User: The target is N-acetyltransferase GCN5 from Sporolactobacillus.

Target sequence: MAVIRKITAADAVAFLQLKRALDHETYLMLFQQDELLTTAAQMNERLKKIEKLAHTALFAAERDGQMIGFTAAIGNEQKRISHRARIVTGVLKAWRRLGYGRLLLEKAENWAKENGIFRLELAVTANNRPGMLFYGTTGFQVEGTRKAAVVQDGEHVDEFYMAKLL

Starting nanobody, numbered sequentially like the target: QVQLVESGGGLVQAGGSLRLSCAASGYTDNISARGWFRQAPGKEREGVAAMYLKTGRPLYADSVKGRFTISRDKGKNTVYLQMDSLKPEDTATYYCAALVRRKYRLAEFQWGQGTQVTVSS

The two are predicted to dock like this:
Amino acid sequence: MAVIRKITAADAVAFLQLKRALDHETYLMLFQQDELLTTAAQMNERLKKIEKLAHTALFAAERDGQMIGFTAAIGNEQKRISHRARIVTGVLKAWRRLGYGRLLLEKAENWAKENGIFRLELAVTANNRPGMLFYGTTGFQVEGTRKAAVVQDGEHVDEFYMAKLL
Amino acid sequence: QVQLVESGGGLVQAGGSLRLSCAASGYTDNISARGWFRQAPGKEREGVAAMYLKTGRPLYADSVKGRFTISRDKGKNTVYLQMDSLKPEDTATYYCAALVRRKYRLAEFQWGQGTQVTVSS
């Protein structure tokens, strides 16, 4: 049975395990924080801090009691940009293209509207065609290209900036 | 199931060196990363060093960078932690760890039994 719900500090172990599984494929991007050395206690403390933020929320997709994906809506405390949030979404490969990404995004969008956020932003690598199609079909539009934005397997890869107005 | 056996711990004077070994046996096909954690008395377990096996790229805690080196021997399914310029603060039980991927479950660490490292003044 599938559930979309908010992530809390009680989820530290499951969320850490999920991020490590997702980060296996993205580890080659040198700028990401690697969770391999992160302990459950450290993740618990990080989630407690996030729970206190009015402008940030994390949501999980669960299947049969296992966390299989998440989305983060990361807003801003600065007044001039408090209407914006960055979206990060990850779904385990075995569970992709089954609608969980859309359900996660819908939950984040509803939360964003309730919190004064009406502009959602993200970046997707140019070689991530499934990601581009997913965001395009959920109402995101490309606003620009970041040339050579990341390193992936020793090669520079472009990113597309995408955004959606709620 | 994977089994992890650490060896190489002991007593050493500050400034000295030790080399820890962690041999893996059993079913090892699903291991995506190997690493070392440590726990001093009265403290929480902390990460020391790890590597993803696909790329061989190492990761180190800031407290050990430049002094510790993780390496592996693929033929023996063994991961090593070379510990140089040891300090009394490095005194701890050192646990080797393997991150095991499972088809329908999240990846999780499997742990060894631990080996004691004691660094005297």

All structures and effects on binding here are computed, not measured. Is binding diminished in the nanobody mutant Y52H/R105F/L106I?

Model: Yes, predicted binding is greatly diminished. In the starting design, Y52 rests on target L36, R105 on target Q66, and L106 among target A14, Q17, L18 and M67. The mutant has no reliable placement, so no single change can be blamed. The starting design remains our reference.

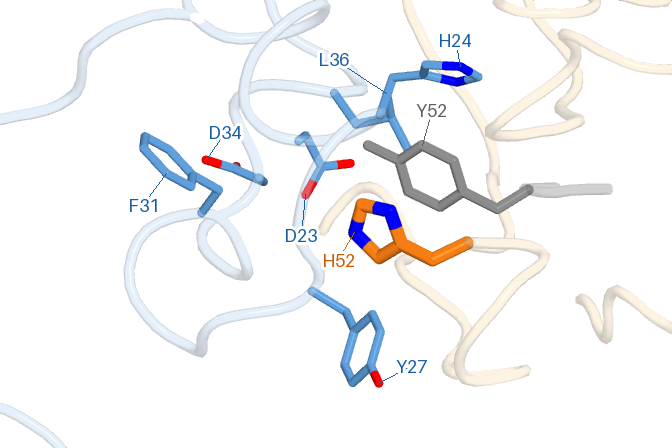
Y52H near target D34 and L36, with the old side chain gray, the new one orange and target residues blue. Each close-up shows one of several predicted models, with close polar atoms joined by dashes; the text goes by what most predictions agree on, which may be fewer bonds.

User: How does Y52A/L59F alter recognition of the target?

Model: Modelled recognition worsens sharply. Both original CDR2 residues touch L36 in a target loop, and L59 also meets target D34 and L37. No convincing complex forms. Alanine may leave a gap, or phenylalanine may crowd the loop.

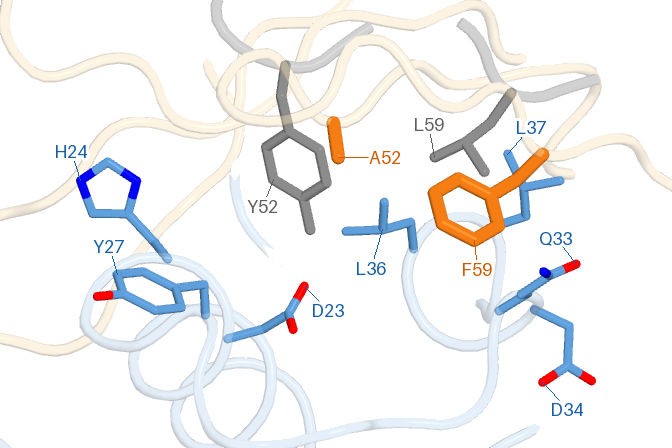
Y52A and L59F beside target D34, L36 and L37.

User: Would A50I/L99E bind any differently from the reference?

Model: Yes, it is expected to bind more weakly. Binder A50 fits against target L36 and L37, while binder L99 lies along target R20. Glutamate could in principle pair with that arginine, but the mutant's position is too uncertain to show it. Isoleucine may also be too bulky at 50.

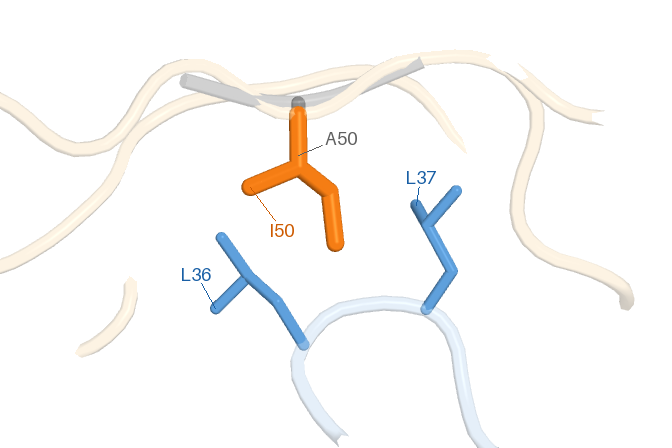
A50I, overlaid on the reference pose, by target L36 and L37.

User: Is S32Y/K54L/R57W better, worse or a tie?

Model: Much worse, by prediction. Binder S32 and K54 only graze target H24, and R57 brushes target L30. Hydrophobic replacements might seem a way to build on such light contacts, yet the mutant finds no settled position. The old contacts do not explain so large a loss.

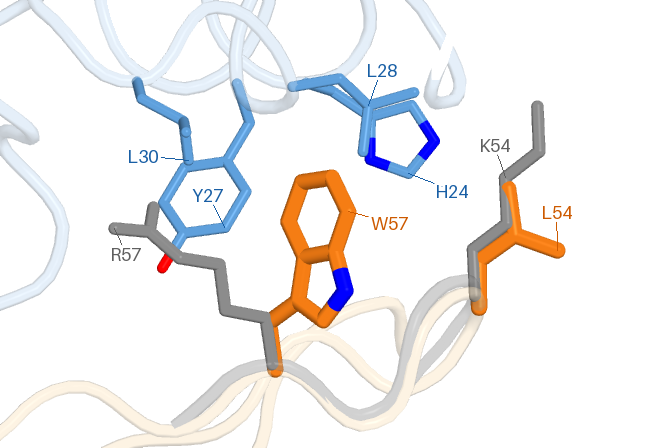
R57W and K54L, overlaid on the reference pose, near target H24, Y27 and L30.

User: Would you keep A33F/L59I or drop it?

Model: Drop it; computed binding suffers badly. A33 in CDR1 sits against target L36, which binder L59 also touches. With no dependable structure, I can only infer that a ring is too large at 33, or that isoleucine's branching fits the target loop poorly.

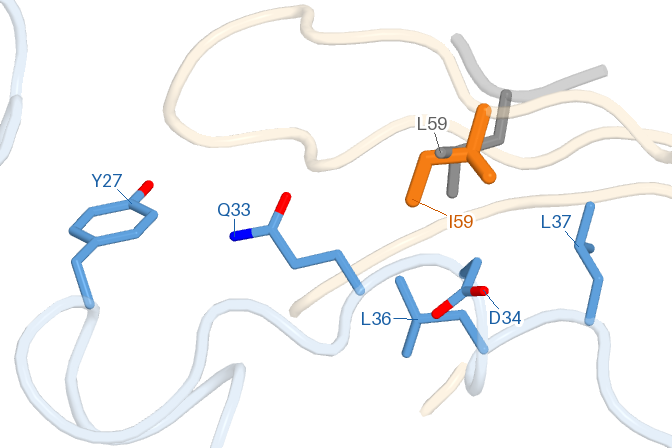
L59I beside target D34, L36 and L37.

User: Does A50V/R105Y diminish binding?

Model: Yes, predicted binding falls. The reference uses A50 against target L36 and L37, and R105 against target Q66; the mutant's contacts are unclear. Enlarging position 50 again accompanies a loss, suggesting limited room, though R105Y could also be responsible.

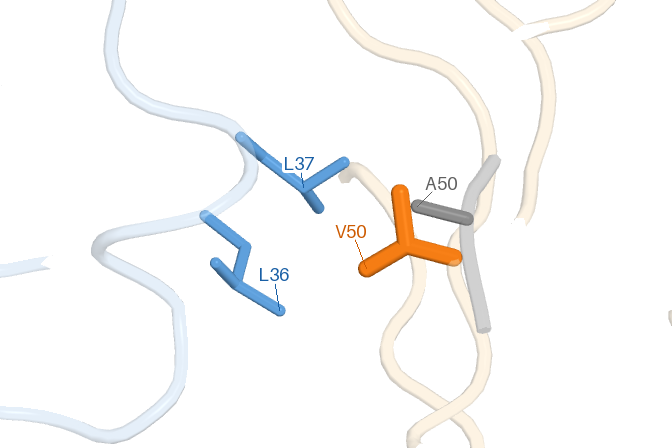
A50V next to target L36 and L37.

User: What does T55S/A107S/F109M do to recognition?

Model: Recognition improves in the model, and this mutant becomes the reference. In CDR3, A107 only skimmed target Q17, whereas S107 sits against target A21. Flexible M109 preserves phenylalanine's contact with target R20. In CDR2, S55 gives up a faint touch on target Y27, and unchanged R57 gains a salt bridge to target D34. The new contacts plausibly explain the gain, but the three changes cannot be separated.

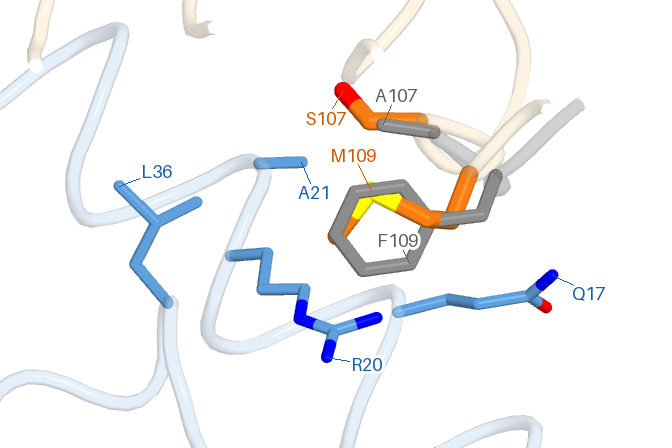
F109M and A107S with target Q17, R20 and A21.

User: Would S32N/Y104D/E108S bind differently from this reference?

Model: Yes, more weakly, as computed. N32 keeps serine's contact with target H24, and position 108 still hardly reaches target Q17. Binder Y104, however, touched target A94 and made a backbone hydrogen bond to target Q66, while D104 holds no lasting contact. Nearby, binder R105, L106 and S107 lose target Q66, A14 and A21 respectively, although L106 gains target L92. Swapping the ring for a short acid probably unsettles this stretch of CDR3.

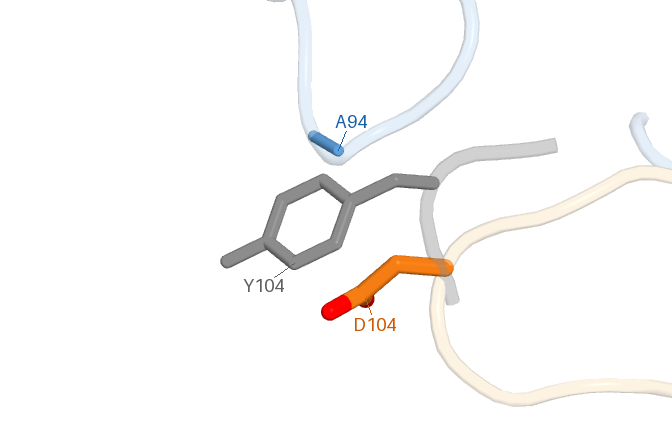
Y104D near target A94.

User: How would you tag Y52F/R57N: better, worse or tie?

Model: Worse, by a wide predicted margin. In the reference, target D34 takes both a hydrogen bond from binder Y52 and the salt bridge from binder R57. Phenylalanine lacks the hydroxyl, and asparagine lacks the charge and reach. The mutant cannot be placed reliably, perhaps because it removes both polar partners of that aspartate.

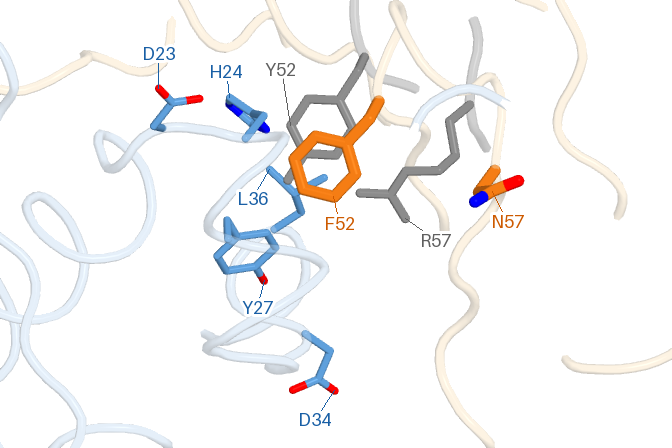
Y52F and R57N around target D34 and L36.

User: Keep or drop L106Y/E108S/M109Q?

Model: Drop it; expected binding falls steeply. Binder L106 nestles against target A14, Q17 and L18, M109 leans on target R20, and E108 makes little contact. No clear binding mode emerges. Tyrosine may overfill the space at 106, and polar glutamine may cover the arginine's hydrocarbon stem less well.

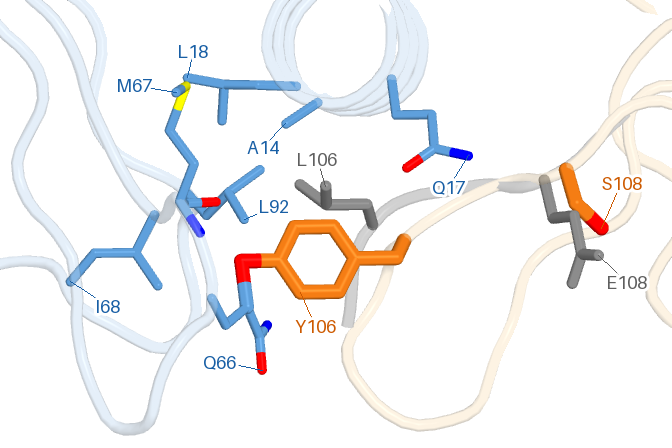
L106Y and E108S near target A14, Q17 and L18.

User: Is binding reduced with Y52Q/L99Y/Y104F?

Model: Yes, modelled binding is reduced, despite new hydrogen bonds. Binder Q52 bonds to target D23, and Y99 keeps target R20 while touching target L36 and bonding to its backbone. But position 52 lets go of target D34 and L36, and binder R57 loses its salt bridge. F104 keeps the backbone bond to target Q66 but loses target A94, while binder R105 and S107 leave target Q66 and A21. The new bonds apparently do not repay those losses.

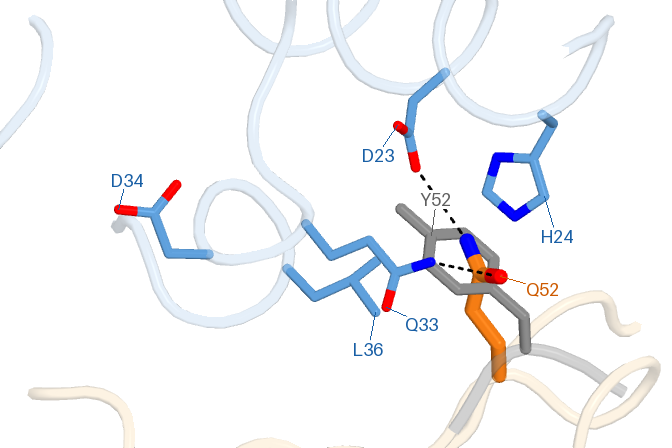
Y52Q with target D23, D34 and L36.

User: How does P58E/L106P affect recognition?

Model: Predicted recognition improves greatly, making this the new reference. P106 keeps leucine's contacts with Q17 and L18 on the target helix and trades target A14 for L92. Elsewhere, binder L59 picks up target L37, and binder L99 adds target L36. Proline is compact and restricts the backbone, so it may hold CDR3 in a suitable shape. Position 58 has no persistent target contact before or after, but P58E could help indirectly by relaxing CDR2.

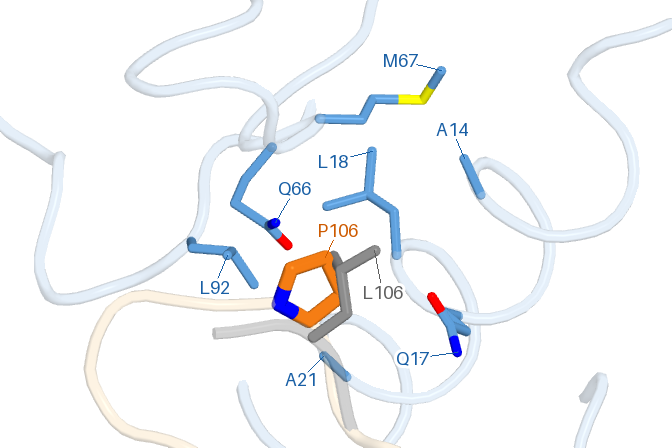
L106P among target A14, Q17, L18 and L92.

User: Would R57K/L99A/P106Q shift binding relative to that reference?

Model: Yes, it is predicted to bind far more weakly, with no trustworthy pose. Lysine keeps the charge of R57 but may reach target D34 less well. Alanine is probably too short to span target R20 and L36, and glutamine gives up proline's rigidity beside target L18 and L92.

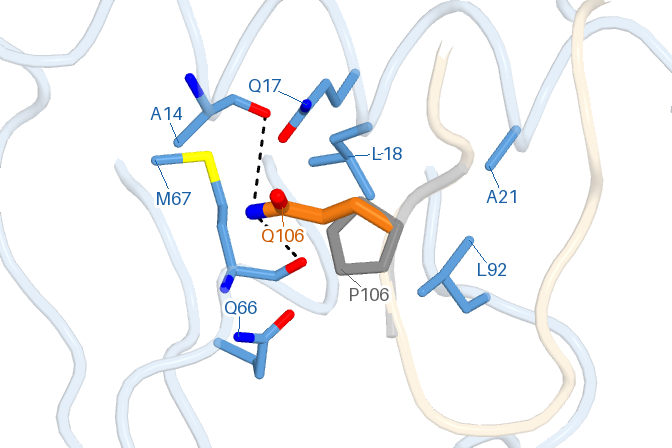
P106Q near target Q17, L18 and L92.

User: Better, worse or tie for R57Y/L99V/S107Q?

Model: Far worse in the prediction, which leaves the complex unresolved. Tyrosine cannot replace the salt bridge to target D34, valine has less reach toward target R20 and L36, and glutamine may crowd target A21 where serine fits. Any of these could contribute.

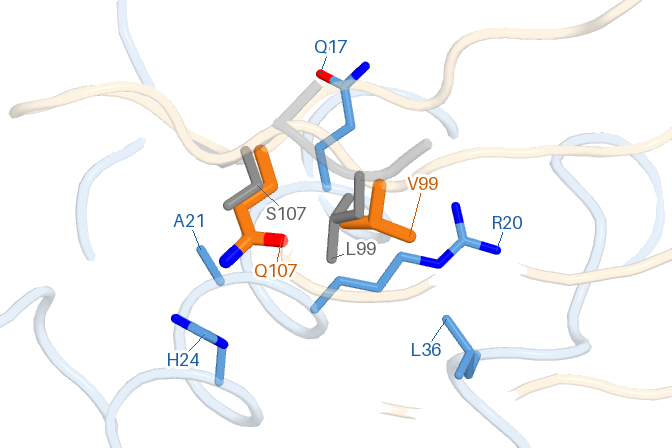
S107Q and L99V beside target R20, A21 and L36.

User: Should A50I/R105S/P106S be kept or dropped?

Model: Dropped; modelled binding suffers heavily, and the new contacts cannot be read with confidence. Isoleucine again adds bulk beside target L36 and L37. The serines may loosen CDR3, removing the long side chain lying on target Q66 and the ring against target Q17, L18 and L92.

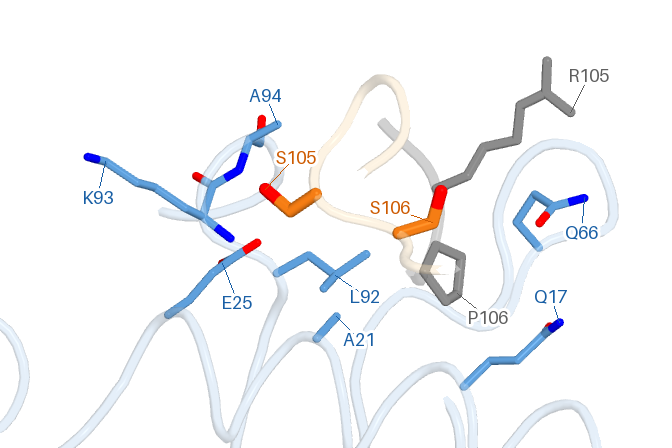
P106S and R105S, overlaid on the reference pose, near target Q17, Q66 and L92.

User: Is binding diminished by L59Q/S107D?

Model: Yes, it is computed to weaken. Q59 hydrogen-bonds to target D34 and still touches target L37, but loses target L36. D107 stays against target A21. Meanwhile, binder Y52 loses its hydrogen bond and packing with target D34, and framework F37 parts from target T39. Glutamine may displace tyrosine as the aspartate's partner, though the added charge at 107 could matter too.

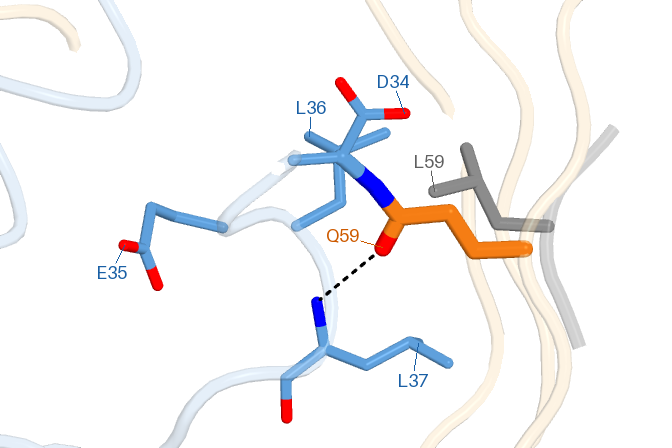
L59Q with target D34, L36 and L37.

User: Which design comes out best, and what does this target want from a binder?

Model: The best carries T55S/P58E/L106P/A107S/F109M. It is predicted to bind far better than the start, with a confidently modelled interface.

Its sequence: QVQLVESGGGLVQAGGSLRLSCAASGYTDNISARGWFRQAPGKEREGVAAMYLKSGRELYADSVKGRFTISRDKGKNTVYLQMDSLKPEDTATYYCAALVRRKYRPSEMQWGQGTQVTVSS

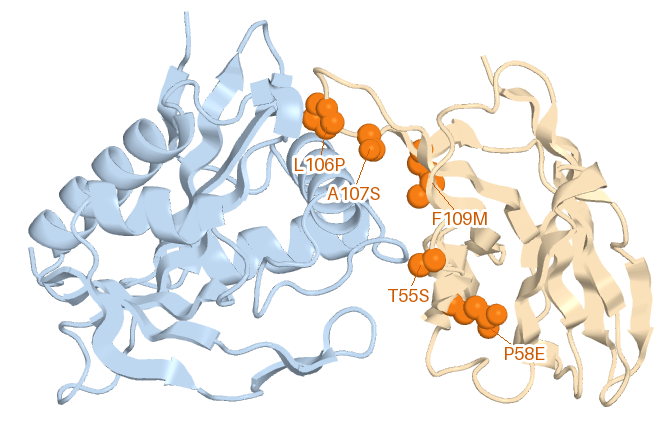
The final complex, with the target pale blue, the binder pale orange and side chains that differ from the start as orange spheres.

The predictions favor a close hydrophobic fit around target L36 and L37, supplied by small binder residues A33 and A50 together with F37, Y52, L59 and L99. Beside this patch, they favor two polar partners for target D34: a tyrosine hydroxyl at binder position 52 and an arginine at 57.

Along the target helix, they favor compact P106 against target Q17, L18 and nearby L92, small S107 against target A21, and nonpolar L99 and M109 along target R20. Binder S32 and R101 meet target H24. Aromatic Y104 covers target A94 and W95, with a backbone hydrogen bond to the latter, and long R105 lies on target Q66.

They disfavor mutants that enlarge binder positions 33 or 50, replace Y52, R57 or the leucines at 59 and 99, or put a short acid at 104 or a bulky or polar residue at 106. These changes all come in combinations, so each preference is an inference. Here, a new hydrogen bond does not appear worth having if it costs existing packing and the hold on target D34.